Interviewer: The target is a Sel1 repeat family protein from the Pseudomonas fluorescens group.

Target sequence: MRVAEWLLDSPRLGDSRNAKHLAGRLLKQPAREGVVAAQSRLGQLMCRECGNARDRRIGQDLLRQAARAGDRRAQQELGLLED

Starting nanobody, numbered sequentially along the chain: QVQLQESGGGLVQAGGSLTLSCAVSGLISSLDAVGWFRQAPGKEREFVAAIYLDDGDTYYTDSVKGRFTISRDNAKNTVFLQMNSLKPEDTAVYYCAAARINVFVRPSIPRDYQYWGQGTQVTVSS

Predicted starting complex, target first:
């Protein structure tokens, strides 16, 4: 979780394609284990960085899971996607 | 569609070992994960272990860590649960379950799995 956040939130690294790919790989395990922040960040990445409809659908599902658990980032992200 | 058939259950003494098998047939490319759940009489169905088919990552409930191992034979489309150091508390019906690739699957959540086997009984005597 912490390394993934550092990669995404770094002023120099956060917009890098390689940093986003690595962060996505690091977020998978905590997201599967129900870490809400990991579900929210991975869902956001997949919806914004996806190259296909399947990954977008999975990203939306992650955001729905996180939003149901009360995550405001996920709730806001879903509002933007649904509008 | 996907169909699951468990085998390998039986009666074993405490401290013993069993290997459960889950034969997976049908459209296997549509699956993201295969898991094992168990249900003892009077209890709710409990997560045991899961393996993800895309990356091979495995997940276990705490009470079986170090004793149980989930694995997959890609050539035979079979998922195994090796159960070592069995305890009477492990007595249950064991179910194999599979989840589709369309959604983000949480390994320990039964409703995230769409396909279920019939179950195989494991009984551990003291």
């Amino acid at each position: 979780m912490r390394v993934a956040e550092w990669l995404l939130d770094s002023p120099r690294l956060g917009d890098s394609r390689n940093a986003k790919h690595l962060a996505g790989r690091l977020l998978k395990q905590p997201a599967r284990e129900g870490v809400v922040a990991a579900q929210s960040r991975l869902g956001q990445l997949m919806c914004r960085e996806c190259g296909n409809a399947r990954d977008r659908r999975i990203g939306q599902d992650l955001l729905r899971q996180a939003a149901r658990a009360g995550d405001r980032r996920a709730q806001q992200e879903l509002g933007l996607l649904e509008d | 569609q996907v169909q699951l058939q468990e085998s390998g259950g039986g009666l074993v003494q405490a401290g013993g070992s069993l290997t459960l098998s889950c034969a997976v047939s049908g459209l296997i490319s549509s699956l993201d994960a295969v898991g094992w759940f168990r249900q003892a009489p009077g209890k709710e169905r409990e997560f045991v272990a899961a393996i993800y088919l895309d990356d091979g990552d495995t997940y276990y409930t705490d009470s079986v860590k170090g004793r149980f191992t989930i694995s997959r034979d890609n050539a035979k489309n079979t998922v195994f649960l090796q159960m070592n150091s069995l305890k009477p508390e492990d007595t249950a019906v064991y179910y194999c379950a599979a989840a589709r690739i369309n959604v983000f699957v949480r390994p320990s959540i039964p409703r995230d799995y769409q396909y279920w086997g019939q179950g195989t009984q494991v009984t551990v005597s003291s």

Designer: All structures and binding effects discussed here are computed predictions, not laboratory measurements.

Interviewer: The first step makes Ile101Ala and Phe104Tyr in the nanobody's CDR3. What happens?

Designer: Predicted binding is weaker, so the starting design stays. There, Ile101 rests against the target's Arg54, while Phe104 nestles among its Ala31, Arg32, Ile58 and Leu62. A hydroxyl may suit that largely greasy patch poorly, but the variant has no reliable pose to check this against.

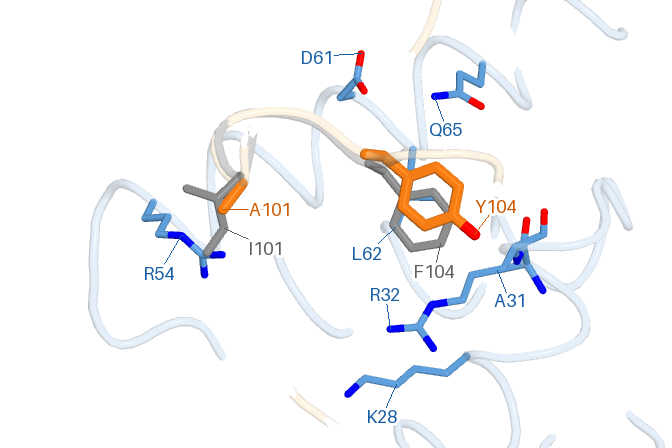
Phe104Tyr and Ile101Ala near Ala31, Arg32, Arg54 and Leu62, with old side chains gray, new ones orange and target residues blue. Here and below, any dashes link polar atoms that lie close in one sampled model; the text goes by what most predictions agree on, which may be fewer bonds.

Interviewer: What about Phe104Trp with Arg106Leu, also in CDR3?

Designer: The modelled interaction gets much weaker, with no dependable placement. Tryptophan may be too bulky for the Phe104 site, and leucine replaces a long polar side chain that lies against the target's Gln65. Either could be responsible.

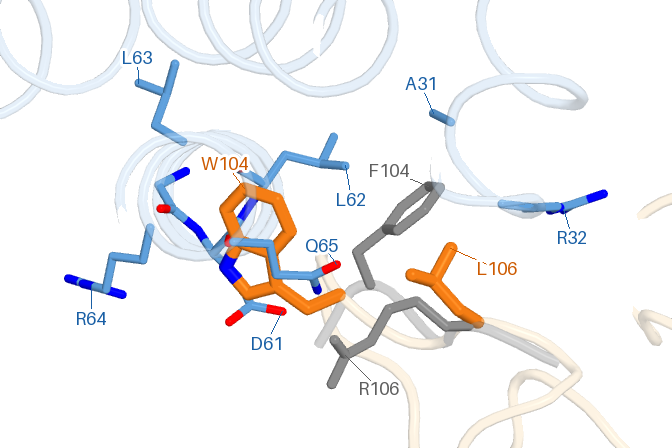
Phe104Trp and Arg106Leu overlaid on the earlier pose, near target Arg32, Leu62 and Gln65.

Interviewer: And Ile101Val with Arg106Tyr?

Designer: That is a far poorer predicted binder, and its position is uncertain. Valine trims just one carbon from the side chain beside the target's Arg54. Swapping flexible, charged arginine for a rigid ring beside its Gln65 seems the more disruptive change.

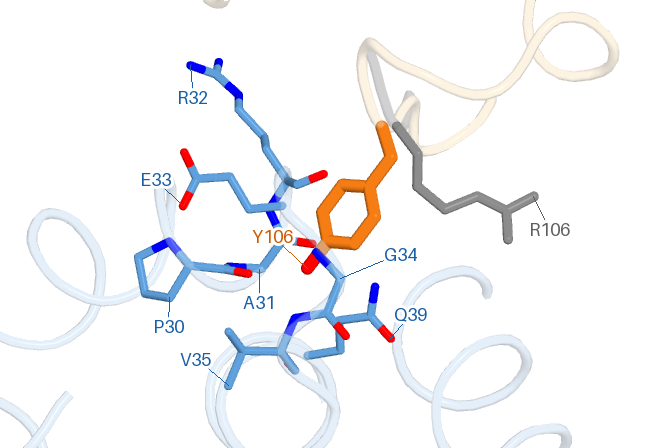
Arg106Tyr overlaid on the earlier pose, near target Arg32, Glu33 and Gln39.

Interviewer: Moving to CDR2, how do Asp55Asn and Asp57Tyr fare?

Designer: Predicted binding is much weaker. In the starting design, both aspartates form salt bridges with the target's Arg32, and Asp55 also reaches its Lys28. The variant settles nowhere convincingly, plausibly because it loses two negative charges facing a positive surface.

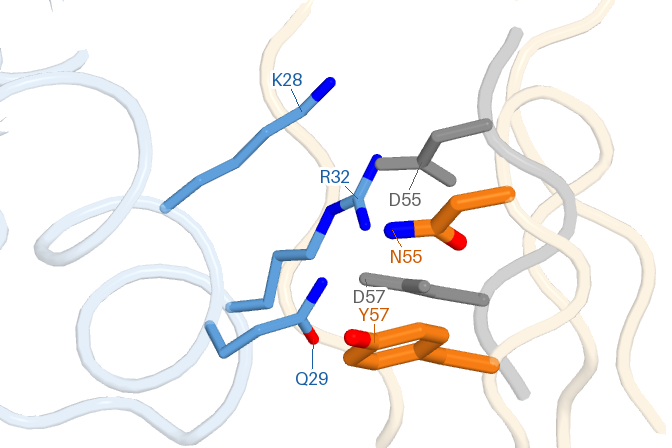
Asp55Asn and Asp57Tyr with target Lys28, Gln29 and Arg32.

Interviewer: Next come Asn102Leu and Phe104Ile in CDR3.

Designer: The modelled interaction weakens sharply, leaving no trustworthy pose. Asn102 only grazes the target's Arg57 and Ile58, so Phe104 has more contact to lose. Isoleucine is hydrophobic too, but its branched shape may not fill the space a flat ring occupies.

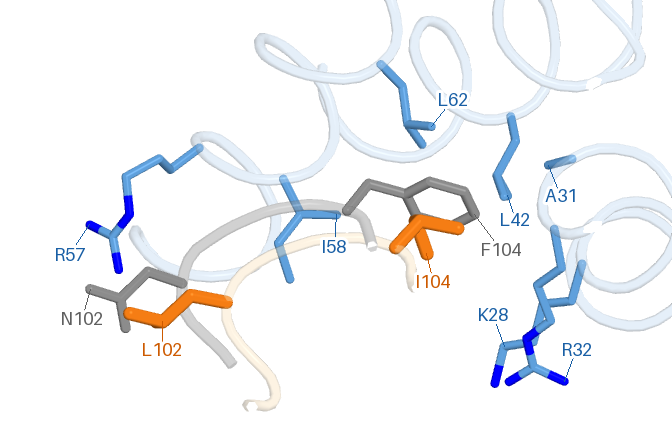
Phe104Ile and Asn102Leu among target Ala31, Arg32, Arg57, Ile58 and Leu62.

Interviewer: What do Tyr52Leu and Asp57Glu do in CDR2?

Designer: They give a much poorer predicted binder that cannot be placed with confidence. Both original residues engage the target's Arg32. Leucine lacks the aromatic face that suits arginine, and glutamate keeps the charge but extends it farther, perhaps spoiling the salt bridge geometry.

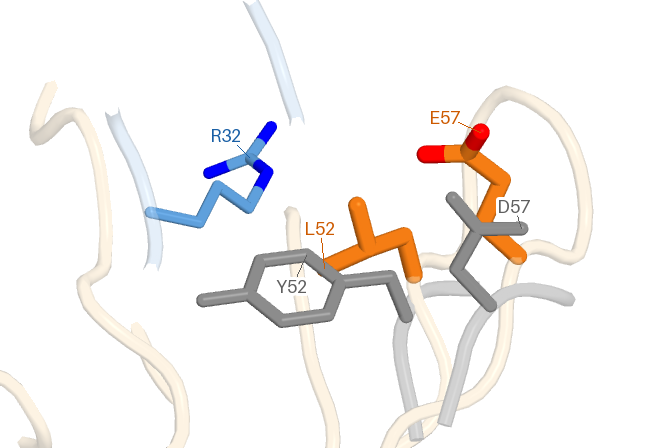
Tyr52Leu and Asp57Glu beside target Arg32.

Interviewer: How about one mutation in each loop, Asp55Val and Arg106Phe?

Designer: Predicted binding falls steeply, and the pose is unresolved. Valine cannot reproduce the salt bridges from Asp55 to the target's Lys28 and Arg32, while phenylalanine offers no polar group to its Gln65. The two effects cannot be separated here.

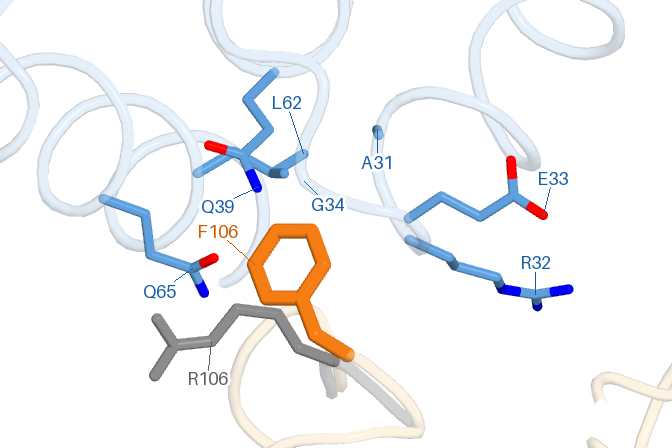
Arg106Phe overlaid on the earlier pose, near target Glu33, Gln39 and Gln65.

Interviewer: And Tyr52Glu with Asp57Trp?

Designer: The modelled interaction is far weaker, with no credible docking. The target's Arg32 is still offered a ring and an acid, but from swapped positions. I infer that placement matters beyond the overall mix of chemistry.

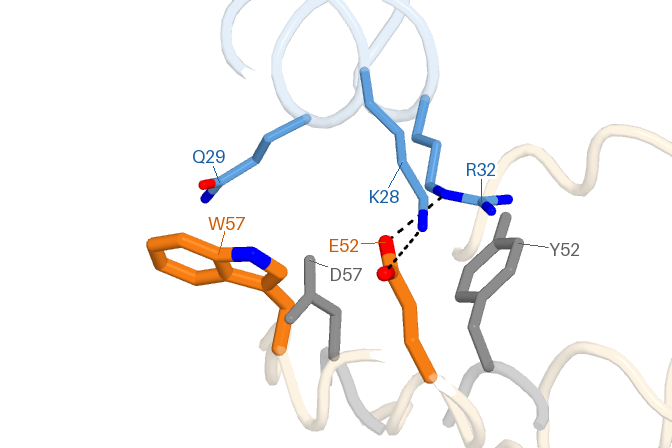
Asp57Trp and Tyr52Glu with target Lys28, Gln29 and Arg32.

Interviewer: What follows from Asp54Glu and Asp55Tyr?

Designer: A much poorer predicted binder, again without a clear pose. Each aspartate originally pairs with both Lys28 and Arg32 on the target. Lengthening one and replacing the other with a bulky neutral ring probably disturbs that compact charged network.

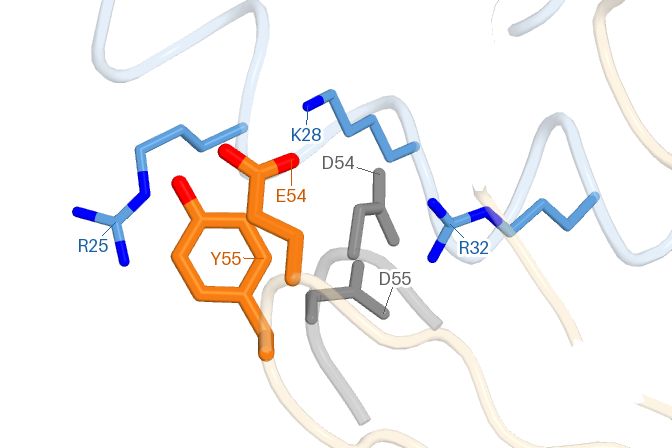
Asp54Glu and Asp55Tyr near target Arg25, Lys28 and Arg32.

Interviewer: Back in CDR3, what about Asn102Ala and Phe104Asp?

Designer: Predicted binding is far weaker, and no stable arrangement emerges. Alanine gives up only a glancing contact. Aspartate, though, would put a charge beside the target's hydrophobic Ile58 and Leu62 and near its acidic Asp61, a likely mismatch.

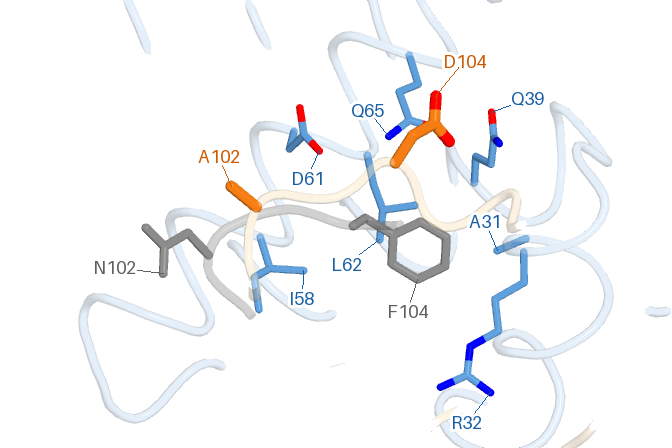
Phe104Asp and Asn102Ala overlaid on the earlier pose, near target Ile58, Asp61 and Leu62.

Interviewer: The next step pairs Tyr52Phe in CDR2 with Val103Tyr in CDR3.

Designer: The modelled interaction gets stronger, and this becomes the best design so far. Phe52 still leans on the target's Arg32, so the hydroxyl appears dispensable. Tyr103 only brushes the target's Ile58 and Asp61, whereas valine sat firmly against Asp61. Meanwhile, the nanobody's Phe104 gains contact with the target's Leu42. Better seating of that ring may explain the gain, but neither mutation can take sole credit.

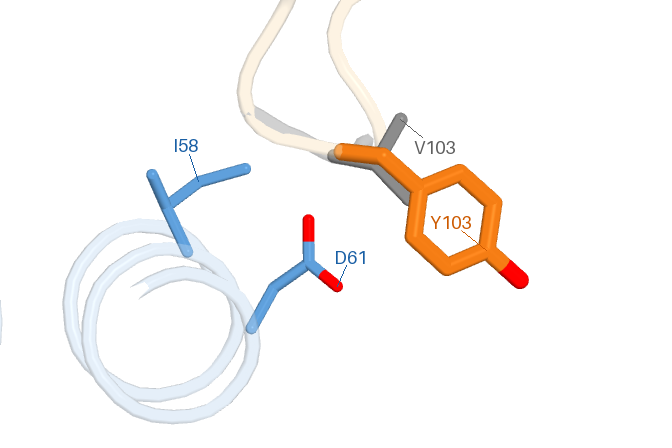
Val103Tyr beside target Ile58 and Asp61.

Interviewer: On that new background, what do Ile101Pro and Pro107Val do in CDR3?

Designer: Predicted binding is about the same, so neither is kept. Ile101 in the best design so far touches the target's Arg54 and hydrogen-bonds to it through the backbone. Proline loses both contacts and merely skims the target's Ile58. Val107 keeps proline's contact with the target's Arg32 and adds a hydrogen bond between their backbones, so loss and gain may cancel.

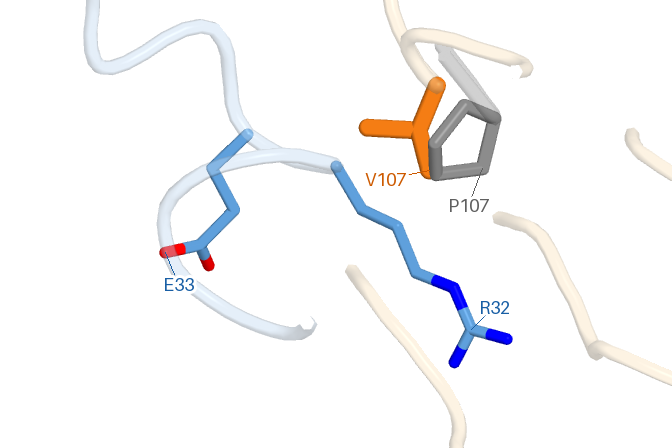
Pro107Val beside target Arg32 and Glu33.

Interviewer: And Ile101Val with Asn102Gly?

Designer: The modelled interaction is essentially unchanged, and the best design so far stands. Val101 loses the hydrogen bond and hardly reaches the target's Arg54, while Gly102 makes faint contact with its Arg54, Arg57 and Ile58. These positions seem to tolerate smaller residues, which points toward Arg106Tyr as the trouble in its earlier pairing with Ile101Val.

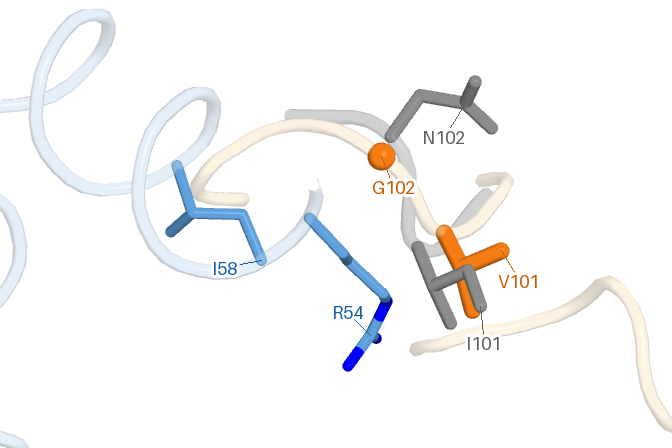
Ile101Val and Asn102Gly near target Arg54 and Ile58.

Interviewer: What if Phe52Tyr restores the original ring, together with Arg106Tyr?

Designer: It is a far poorer predicted binder, with no secure pose. Tyrosine at 52 already fits against the target's Arg32 in the starting design, so suspicion falls on losing Arg106 beside the target's Gln65. Every replacement of that arginine has come with a large predicted loss, though always alongside another mutation.

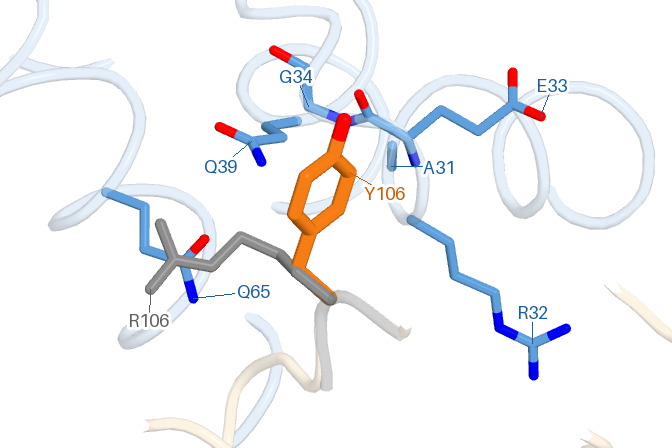
Arg106Tyr overlaid on the earlier pose, near target Glu33, Gln39 and Gln65.

Interviewer: How do Tyr59Gly in CDR2 and Phe104Ile in CDR3 turn out?

Designer: Predicted binding becomes much weaker, and the placement is doubtful. Tyr59 lies across the target's Gln29, Arg32 and Glu33 and hydrogen-bonds to Arg32, which glycine has no side chain to do. With the Phe104 ring also gone, both loops probably lose an anchor.

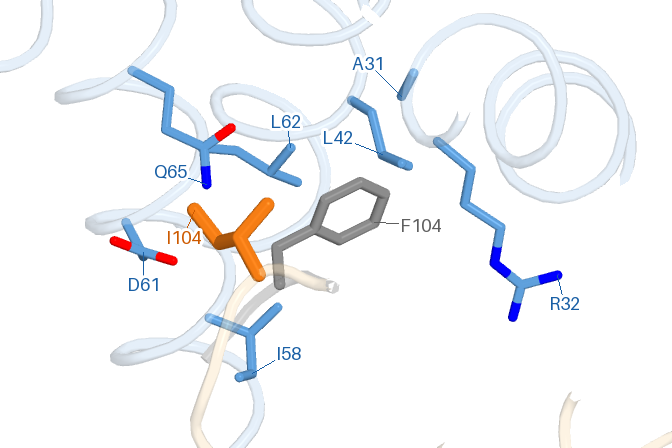
Phe104Ile overlaid on the earlier pose, among target Ala31, Leu42, Ile58 and Leu62.

Interviewer: What about Phe52Asp and Tyr59Glu in CDR2?

Designer: The modelled interaction gets far weaker, with no well-defined complex. More acid near the target's Arg32 sounds attractive, but it costs both rings that rest against that residue. It may also bring repulsion from the nanobody's own aspartates and the target's Glu33.

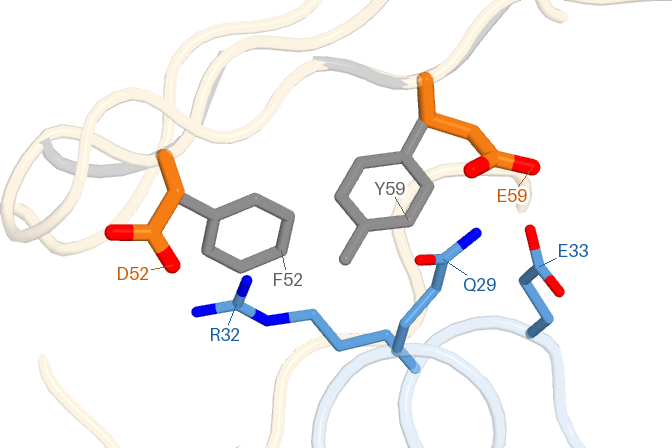
Tyr59Glu and Phe52Asp overlaid on the earlier pose, near target Gln29, Arg32 and Glu33.

Interviewer: Next are Ile101Ala and Ser108Arg in CDR3.

Designer: This is a better predicted binder and takes over as the best design so far. Ser108 has no lasting contact, but arginine reaches the target's Glu33 and forms a salt bridge, the likeliest source of the gain. Ala101 gives up side-chain contact with the target's Arg54 yet keeps the backbone hydrogen bond. Its acceptance here suggests Phe104Tyr was the liability in the first step.

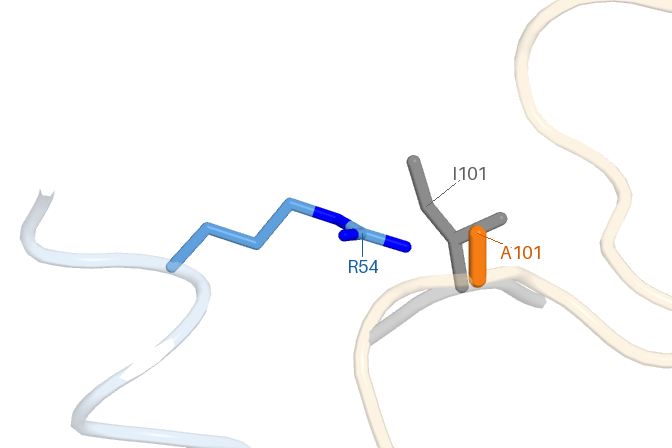
Ile101Ala beside target Arg54.

Interviewer: Building on that, what do Asn102Pro and Ile109Ala do in the same loop?

Designer: Predicted binding is much weaker, with no reliable pose, so both are dropped. Asn102 only skims the target's Arg57 and Ile58, and Ile109 has no persistent target contact, so the contacts don't explain it. A change in loop shape is possible.

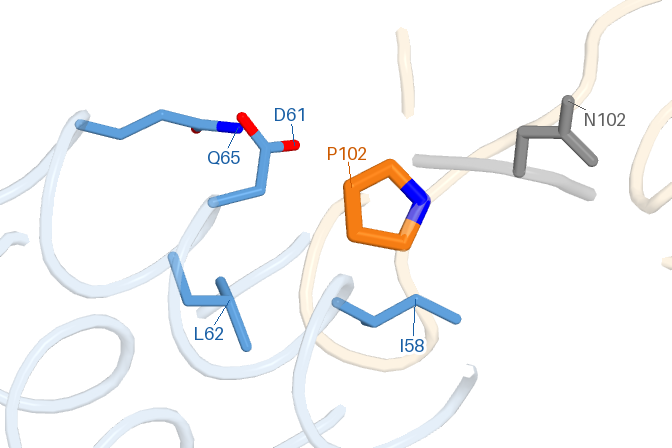
Asn102Pro overlaid on the earlier pose, near target Ile58, Asp61 and Leu62.

Interviewer: And Asn102Pro with Arg100Gly, also in CDR3?

Designer: The modelled interaction gets stronger, and both mutations are kept. Pro102 now sits against the target's Arg57, while neither arginine nor glycine at 100 holds a steady contact. Ala101 loses its hydrogen bond to the target's Arg54, but CDR1 engages that residue through Ser30's backbone and a salt bridge from the nanobody's Asp32. The nanobody's Asp54 also regains its salt bridge to the target's Lys28.

Removing Arg100 may let the positive Arg54 approach, though that is an inference. Since proline is accommodated here, the previous loss may reflect Ile109Ala, or proline may need glycine nearby.

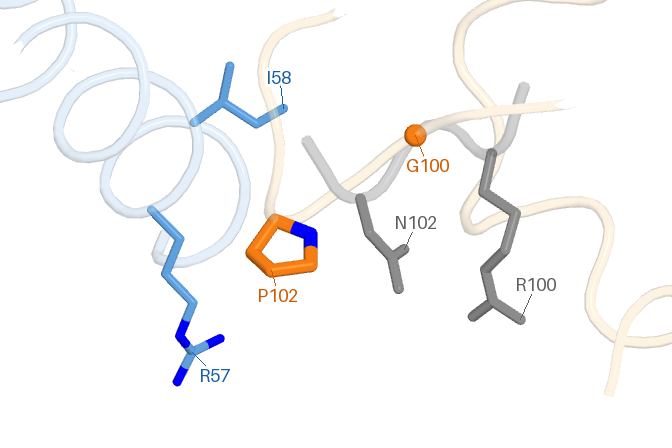
Asn102Pro and Arg100Gly near target Arg57 and Ile58.

Interviewer: Which design comes out best overall?

Designer: That one, carrying Tyr52Phe, Arg100Gly, Ile101Ala, Asn102Pro, Val103Tyr and Ser108Arg. Its predicted binding is far stronger than the starting design's, and the interface is modelled with confidence.

Final sequence: QVQLQESGGGLVQAGGSLTLSCAVSGLISSLDAVGWFRQAPGKEREFVAAIFLDDGDTYYTDSVKGRFTISRDNAKNTVFLQMNSLKPEDTAVYYCAAAGAPYFVRPRIPRDYQYWGQGTQVTVSS

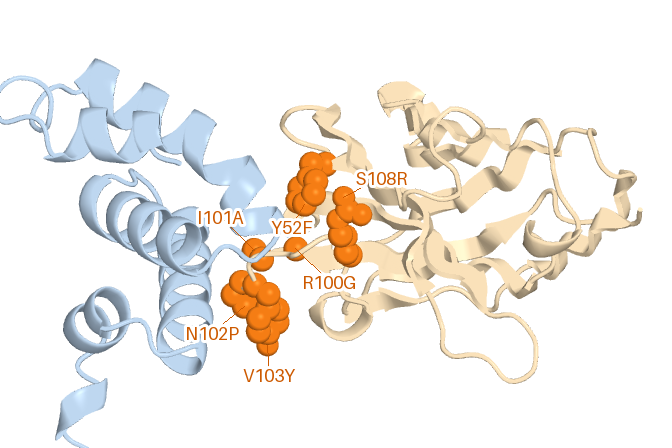
The whole final complex, with the target pale blue, the nanobody pale orange and side chains that differ from the start as orange spheres.

Interviewer: So what does this target want from a binder?

Designer: The predictions favor surrounding the target's Arg32 with aromatic rings at nanobody positions 52 and 59 and short acids at 54, 55 and 57, with Asp54 also reaching the target's Lys28. They favor phenylalanine at 104, against the target's Ala31, Leu42, Ile58 and Leu62, with its backbone hydrogen-bonding to Asp61 and Gln65.

Around that core, they favor arginines at 106 and 108 for the target's Gln65 and Glu33, and the nanobody's Asp32 for the target's Arg54. Compact residues suit 100 to 102, and tyrosine fits at 103.

They argue against replacing Phe104, removing the CDR2 rings or acids, and putting hydrophobic residues at 106, and they suggest caution with Ile109. Because the mutations come in pairs, each single-position preference remains an inference.